Researcher: The target is a winged helix-turn-helix domain-containing protein from Methylococcaceae: MNKPYQTTAQQREILFSHLLAHHRITTLEARTKLDILHPAGRILELRKDGKNIHTYWTTQETPKGKHRIACYVLLSGGSNE

The starting antibody Fv, numbered sequentially along each chain, is: VH: EVQLVESGGGLVQPGGSLRLSCAASGFTFSDYLMHWVRQAPGKGLEWVASIFPDNGDTSYADSVKGRFTISADTSKNTAYLQMNSLRAEDTAVYYCARLEITVVGGYAYDYLDYWGQGTLVTVSS VL: DIQMTQSPSSLSASVGDRVTITCRASQSIDSYLAWYQQKPGKAPKLLIYSASSLASGVPSRFSGSRSGTDFTLTISSLQPEDFATYYCQQTYDMGGTFGQGTKVEIK

This is the structural model for those sequences.
Amino acid sequence: MNKPYQTTAQQREILFSHLLAHHRITTLEARTKLDILHPAGRILELRKDGKNIHTYWTTQETPKGKHRIACYVLLSGGSNE
Amino acid sequence: EVQLVESGGGLVQPGGSLRLSCAASGFTFSDYLMHWVRQAPGKGLEWVASIFPDNGDTSYADSVKGRFTISADTSKNTAYLQMNSLRAEDTAVYYCARLEITVVGGYAYDYLDYWGQGTLVTVSS
Amino acid sequence: DIQMTQSPSSLSASVGDRVTITCRASQSIDSYLAWYQQKPGKAPKLLIYSASSLASGVPSRFSGSRSGTDFTLTISSLQPEDFATYYCQQTYDMGGTFGQGTKVEIK
Repeated sequence: MNKPYQTTAQQREILFSHLLAHHRITTLEARTKLDILHPAGRILELRKDGKNIHTYWTTQETPKGKHRIACYVLLSGGSNE
Repeated sequence: EVQLVESGGGLVQPGGSLRLSCAASGFTFSDYLMHWVRQAPGKGLEWVASIFPDNGDTSYADSVKGRFTISADTSKNTAYLQMNSLRAEDTAVYYCARLEITVVGGYAYDYLDYWGQGTLVTVSS
Repeated sequence: DIQMTQSPSSLSASVGDRVTITCRASQSIDSYLAWYQQKPGKAPKLLIYSASSLASGVPSRFSGSRSGTDFTLTISSLQPEDFATYYCQQTYDMGGTFGQGTKVEIK
């Protein structure tokens, strides 16, 4: 069964609600849990809208070498009012 | 070597104030979230507050909202907990701890990988 | 709010015994769970994160597992240095809730 398409505005709301509840999310989590294919673009839009979302960088080693993993973090519901 | 050193604990009367410090060394302080976690005598662990020093973002447990303020000074590699309107129930050893986020299978998992030795706060008449 | 219930509250065991400690979440938390060891007068020490991942420097006799909302810390062969109180912590929500602790005493 096909799921309904999400608008970019709906994706921003879902992503921000997740961050308010759970403080962090990776790109993979956004894709697999929230069905958001391009979370980095939504994060950029949320930041432009005044949301205080930080990128926490960590490193994951794979058989092909090290690569950086972005994790988006929000501790408070802070935004420009 | 990662080290976290708490200070500023002591005896204070109900309604009083106290400021705790957590001096960090051995890592890039501004890159990590910091927690305060407390443990009442003979009791378990309770999260109190968190800060991300890089941007000053914070979060608080309901039990301390409006009374406690977490802050950080990145130039001094130090986190602070300003505790106001203290109550007997706030009596505890206060630990600062570093929060690490690790990716396992593409999912982010956080945990407290380094803890300070703790500082005792006693609130009594 | 997510509540974490540990059992037992305490136990006594002999060196060499297999020890099992359980932590139950009041709702689904996926694998967002950590285990800590705390010896008297010391700060807690991380043992396990993501329910089953062993932290660096932790002996292989420690293991963690998950079945639904039930999480288990196992010590396969108890050693004298394992005398401690053990805490689980859910890390699903901000500020993660700790269990009330399980005190392990060596006979």

Modeller: All structures and binding effects here are computed rather than measured, so they may be mistaken.

Researcher: VH I51, in CDR-H2, only grazes target L75. What affinity change is expected from I to H at position 51?

Modeller: None to speak of, so the starting design remains the incumbent. H51 also just grazes L75, and although VH S50 now rests against that leucine, position 51 seems peripheral.

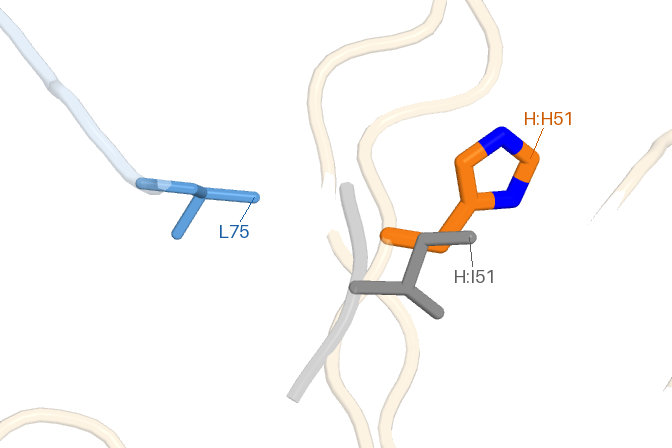
The substitution I to H at VH position 51 near target L75, with the old side chain gray, the new one orange and target residues blue. Here and below, any dashes link polar atoms that lie close in one sampled model; a bond that most other predictions lack is treated as absent in the text.

Researcher: VH D57 lies against target L75 and S76 and hydrogen-bonds to their backbone. VL Y32, in CDR-L1, contacts target R24 and hydrogen-bonds to E29 and K33. Would you expect D to H at VH position 57, with Y to D at VL position 32, to destabilise the complex?

Modeller: No, stability likely stays about the same, and the incumbent stands. H57 touches target N52 and L75 but loses the hydrogen bonds, while D32 gains a salt bridge to target R24 and a hydrogen bond to H22. A loss and a gain may be cancelling.

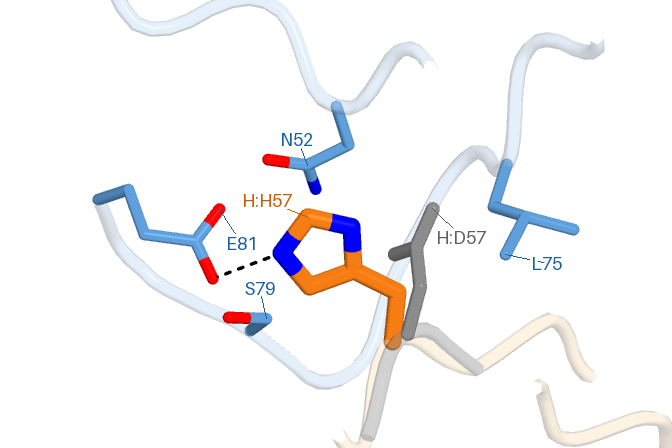
D to H at VH position 57, with the old binder superimposed on the new pose near target N52 and L75.

Researcher: VL T91, in CDR-L3, hydrogen-bonds through its backbone to target R24. Does T to D at position 91 make a weaker binder?

Modeller: No, a stronger one is predicted, and it becomes the incumbent. D91 keeps the backbone bond and adds a salt bridge to R24. That arginine already pairs with VH D110, but its broad, positively charged end can serve another carboxylate, which probably explains the gain.

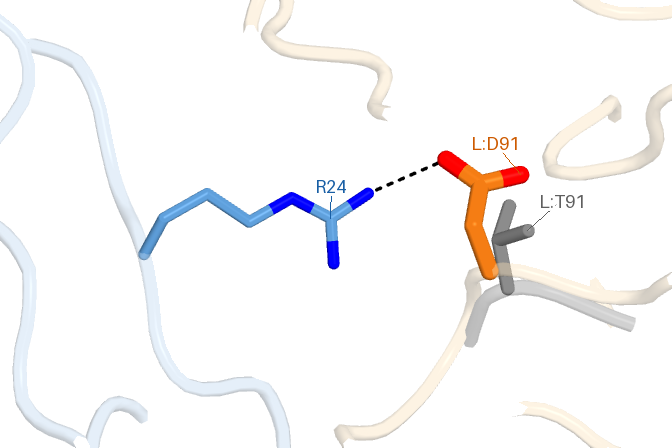
T to D at VL position 91, beside target R24.

Researcher: VL D30 brushes target K33, and VL Y32 contacts target R24, E29 and K33. What's the binding outcome of D to E at position 30 with Y to K at position 32?

Modeller: A predicted improvement, and both carry forward. The longer E30 reaches a salt bridge with K33, and K32 forms one with E29, despite lying near the like charges of R24 and K33. VH I101 and A108 also settle against R24. Matching the opposite charges on this target helix plausibly helps, though neither substitution can be credited alone.

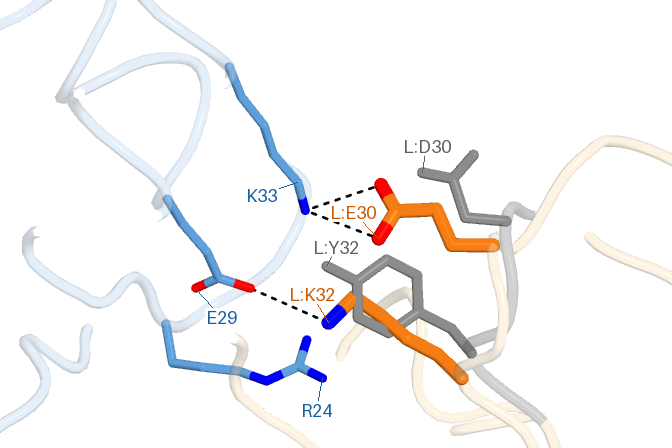
D to E at VL position 30 and Y to K at VL position 32, with target R24, E29 and K33.

Researcher: VH Y107, in CDR-H3, lies against target L28, E29 and K33 and hydrogen-bonds to T32. What is the expected affinity change for Y to F at position 107?

Modeller: A decrease, so the incumbent keeps its tyrosine. F107 preserves the ring's contacts but has no hydroxyl for T32, which suggests that this polar bond matters. The hydrogen bond from VH D54 to target H54 also disappears.

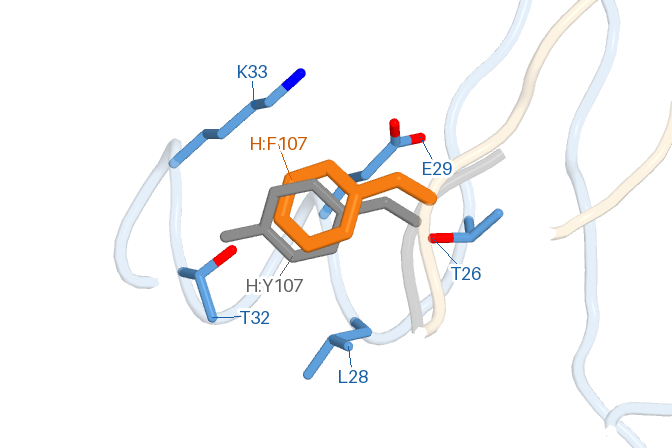
Y to F at VH position 107, among target L28, E29, T32 and K33.

Researcher: VH S50 skims target L75, and VL K32 pairs with target E29. Would S to A at VH position 50, with K to R at VL position 32, destabilise the complex?

Modeller: Yes, it is likely destabilised, and the incumbent stays. A50 remains marginal. R32 keeps the salt bridge but presses against target R24, which loses its packing with VH A108. Crowding between the arginines could be responsible, but the substitutions are not separated.

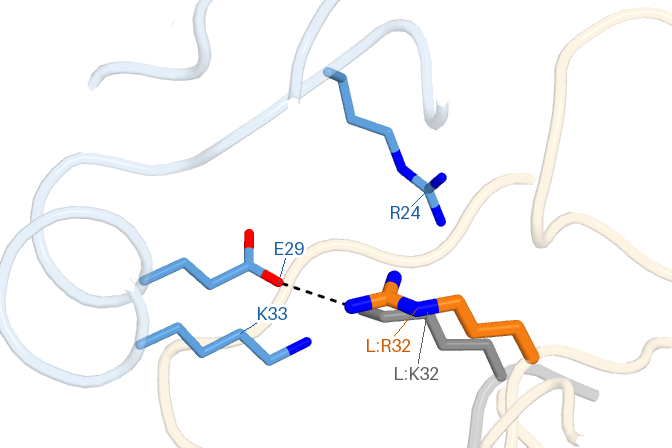
K to R at VL position 32, with target R24, E29 and K33.

Researcher: VL D91 has its salt bridge to target R24, while VL Y92 rests on target H22 and bonds to it through the backbone. Do D to S at position 91 and Y to Q at position 92 weaken binding?

Modeller: Yes, the modelled binding is weaker, so neither is kept. Q92 retains the H22 contacts and S91 the backbone bond to R24, but the salt bridge goes, as does the packing of VH I101 and A108 on R24. This fits the earlier gain from aspartate, although Q92 may share the blame.

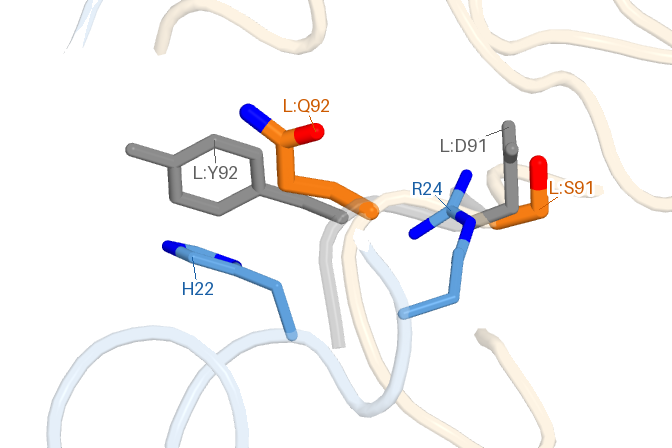
D to S at VL position 91 and Y to Q at VL position 92, with target H22 and R24.

Researcher: VH D57 holds the target's L75–S76 loop. VH I101, in CDR-H3, nestles against target R24, Y56 and C71, with backbone bonds to Y56 and T58. What's the outcome of D to I at position 57 with I to Y at position 101?

Modeller: A large predicted reduction, leaving the incumbent in place. No reliable binding arrangement emerges, so new contacts can't be described. Isoleucine lacks aspartate's hydrogen-bonding side chain, and tyrosine may be too bulky at 101, but either explanation is conjecture.

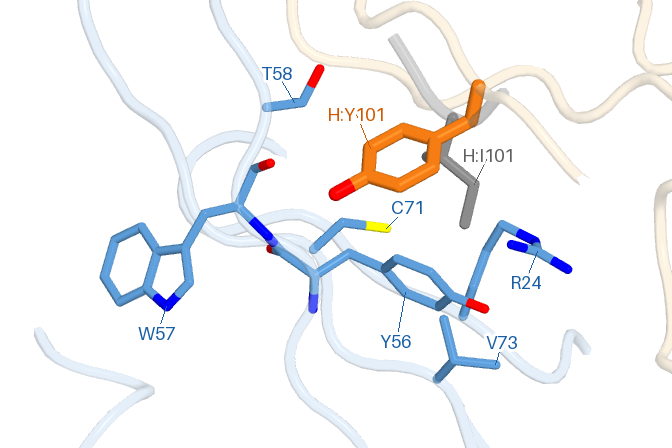
I to Y at VH position 101, with target R24, Y56, T58 and C71.

Researcher: VH T102 has only glancing contact with target T58 and T59. What affinity change is expected from T to V at position 102?

Modeller: Essentially none, and the incumbent is unchanged. The similarly shaped valine just brushes T58, so threonine's hydroxyl seems to contribute little. The bond from VH D54 to target H54 is lost here too, without evident cost.

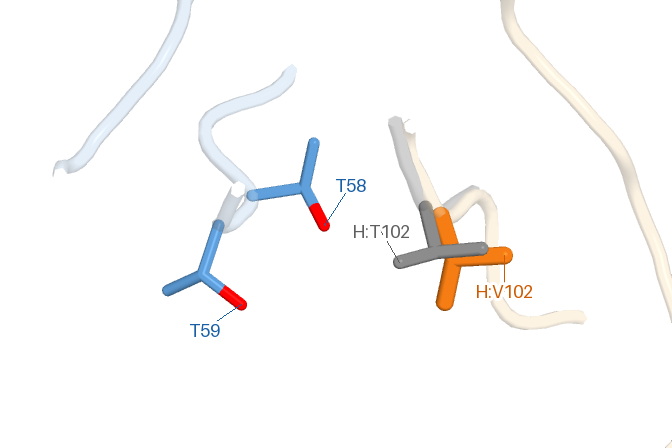
T to V at VH position 102, near target T58 and T59.

Researcher: VL K32 pairs with target E29, and VL Y92 lies on target H22. Would you expect K to W at position 32, with Y to E at position 92, to destabilise the complex?

Modeller: Yes, it is likely destabilised severely, and both are dropped. The variant's placement is too uncertain to read contacts from. Tryptophan cannot form the salt bridge and glutamate removes the ring beside H22, but which matters more is unknown.

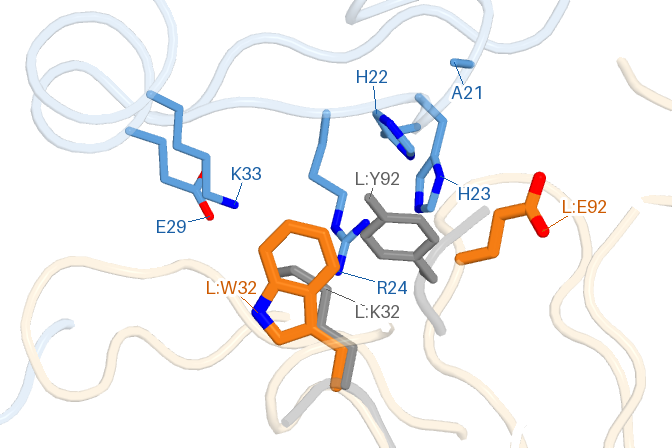
K to W at VL position 32 and Y to E at VL position 92, overlaid on the earlier pose with target H22, R24 and E29.

Researcher: VL K32 sits near target R24 and K33 while bridging to E29. Does K to E at position 32, by itself, make a weaker binder?

Modeller: Yes, a much weaker one is predicted, so lysine stays. E32 finds no lasting target contact, the binder shifts, and VH N55 and D57 lose bonds to target N52 and L75. Repulsion from E29 is plausible. Aspartate was tolerated here in an earlier pair, but before VL E30 and D91 arrived, so the surrounding charges may matter too.

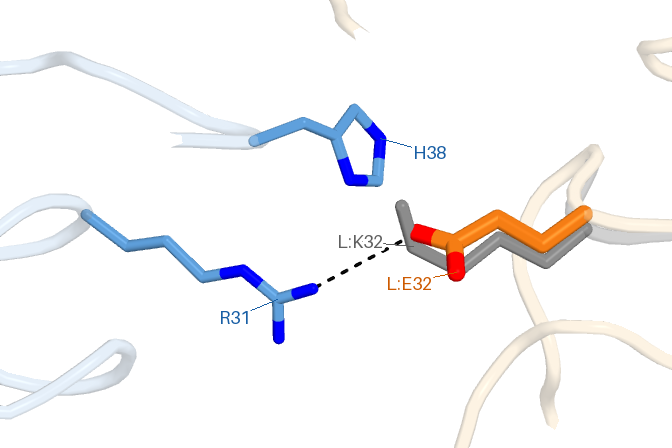
K to E at VL position 32, with the old binder superimposed on the new pose near target R31 and H38.

Researcher: VL E30 bridges to target K33, and VL D93 lightly touches target A21, H22 and H23. What's the binding outcome of E to L at position 30 with D to P at position 93?

Modeller: A steep predicted reduction, and the incumbent holds. There is no trustworthy model of this complex. Leucine cannot pair with the lysine, and proline might distort CDR-L3, though neither effect is isolated.

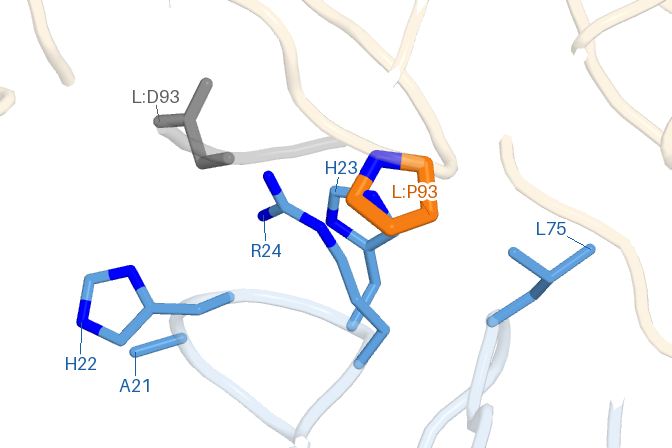
D to P at VL position 93, overlaid on the earlier pose with target A21, H22 and H23.

Researcher: VH D57 hydrogen-bonds to the backbone of target L75 and S76. What is the expected affinity change for D to K at position 57 alone?

Modeller: A large decrease, so aspartate stays. K57 touches L75 without those bonds, while VH D54 loses target H54 and VH L33 loses target Y56. A long, positive side chain probably cannot replace a short hydrogen-bond acceptor against this loop.

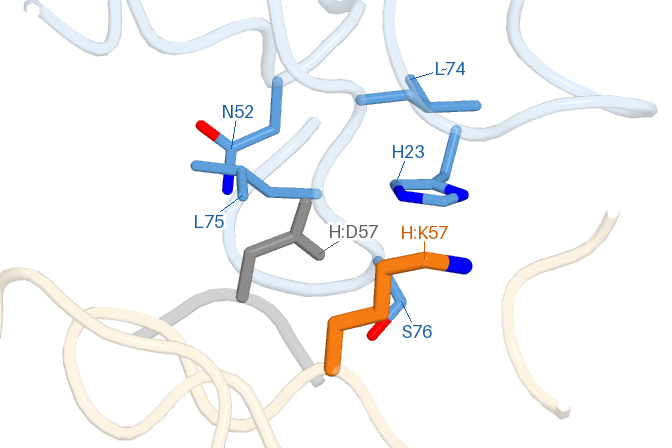
D to K at VH position 57, with target N52, L75 and S76.

Researcher: Would D to G at VH position 57, removing the side chain that meets target L75 and S76, destabilise the complex?

Modeller: Yes, likely by a wide margin, and it isn't kept. G57 only skims the loop. VH F52 and T58 gain contacts there, but VH S59 loses L75 and VH L33 loses target Y56. Lysine's charge therefore seems not to be the whole problem, and aspartate appears to anchor CDR-H2. The earlier histidine may have been offset by its accompanying VL substitution.

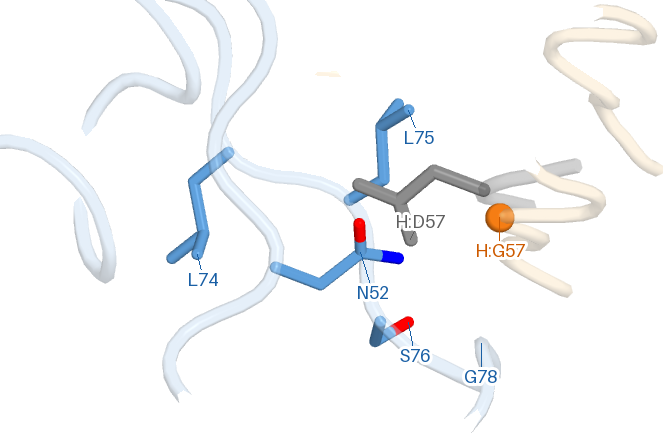
D to G at VH position 57, with target N52, L75 and S76.

Researcher: VH D54 rests against target H54 and hydrogen-bonds to it, while VH G105 grazes target L28 and Q60. Do D to Q at position 54 and G to N at position 105 weaken binding?

Modeller: No, binding is predicted to strengthen, and this variant becomes the incumbent. Q54 makes the same kinds of contact with H54, and N105 still only grazes L28 and Q60. The contacts don't explain the gain or show which substitution supplies it.

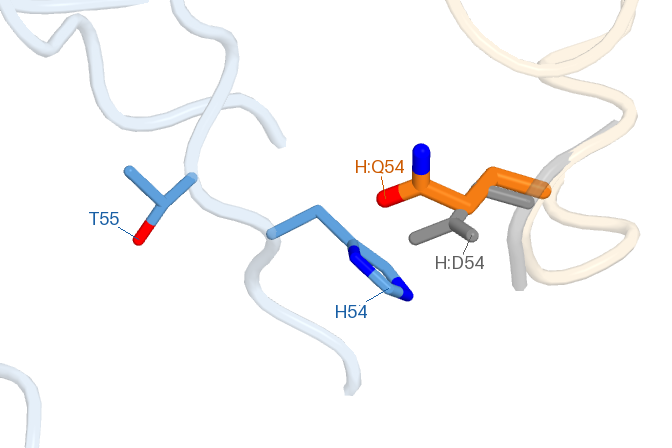
D to Q at VH position 54, beside target H54 and T55.

Researcher: Which design is best overall?

Modeller: That incumbent, with VH Q54 and N105 and VL E30, K32 and D91. Its modelled interface is confident, and it is predicted to bind far better than the start: VH: EVQLVESGGGLVQPGGSLRLSCAASGFTFSDYLMHWVRQAPGKGLEWVASIFPQNGDTSYADSVKGRFTISADTSKNTAYLQMNSLRAEDTAVYYCARLEITVVNGYAYDYLDYWGQGTLVTVSS VL: DIQMTQSPSSLSASVGDRVTITCRASQSIESKLAWYQQKPGKAPKLLIYSASSLASGVPSRFSGSRSGTDFTLTISSLQPEDFATYYCQQDYDMGGTFGQGTKVEIK

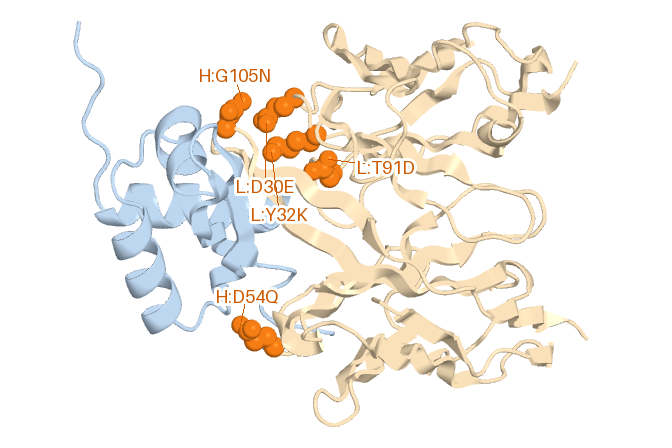
The final complex, with the target pale blue, the binder pale orange and side chains that differ from the start as orange spheres.

Researcher: What does this target want from a binder?

Modeller: The predictions favor matched charges: aspartates at VL 91 and VH 110 around target R24, glutamate at VL 30 for target K33, and lysine at VL 32 for target E29. They also favor aspartate at VH 57 against the target's L75–S76 backbone, and tyrosine at VH 107, whose hydroxyl reaches target T32.

Hydrophobic contacts complete the modelled interface, with VH L33, F52 and I101 around target Y56, VH L33 and VL M94 on target L75, and VL Y92 on target H22, though none of these is varied alone. VH 51 and 102 tolerate the substitutions tried.

The predictions argue against lysine or glycine at VH 57, phenylalanine at VH 107, and glutamate at VL 32 alongside the acidic VL 30 and 91. Bulky rings at VH 101 or VL 32 and proline at VL 93 are suspect too, but only on the evidence of paired substitutions.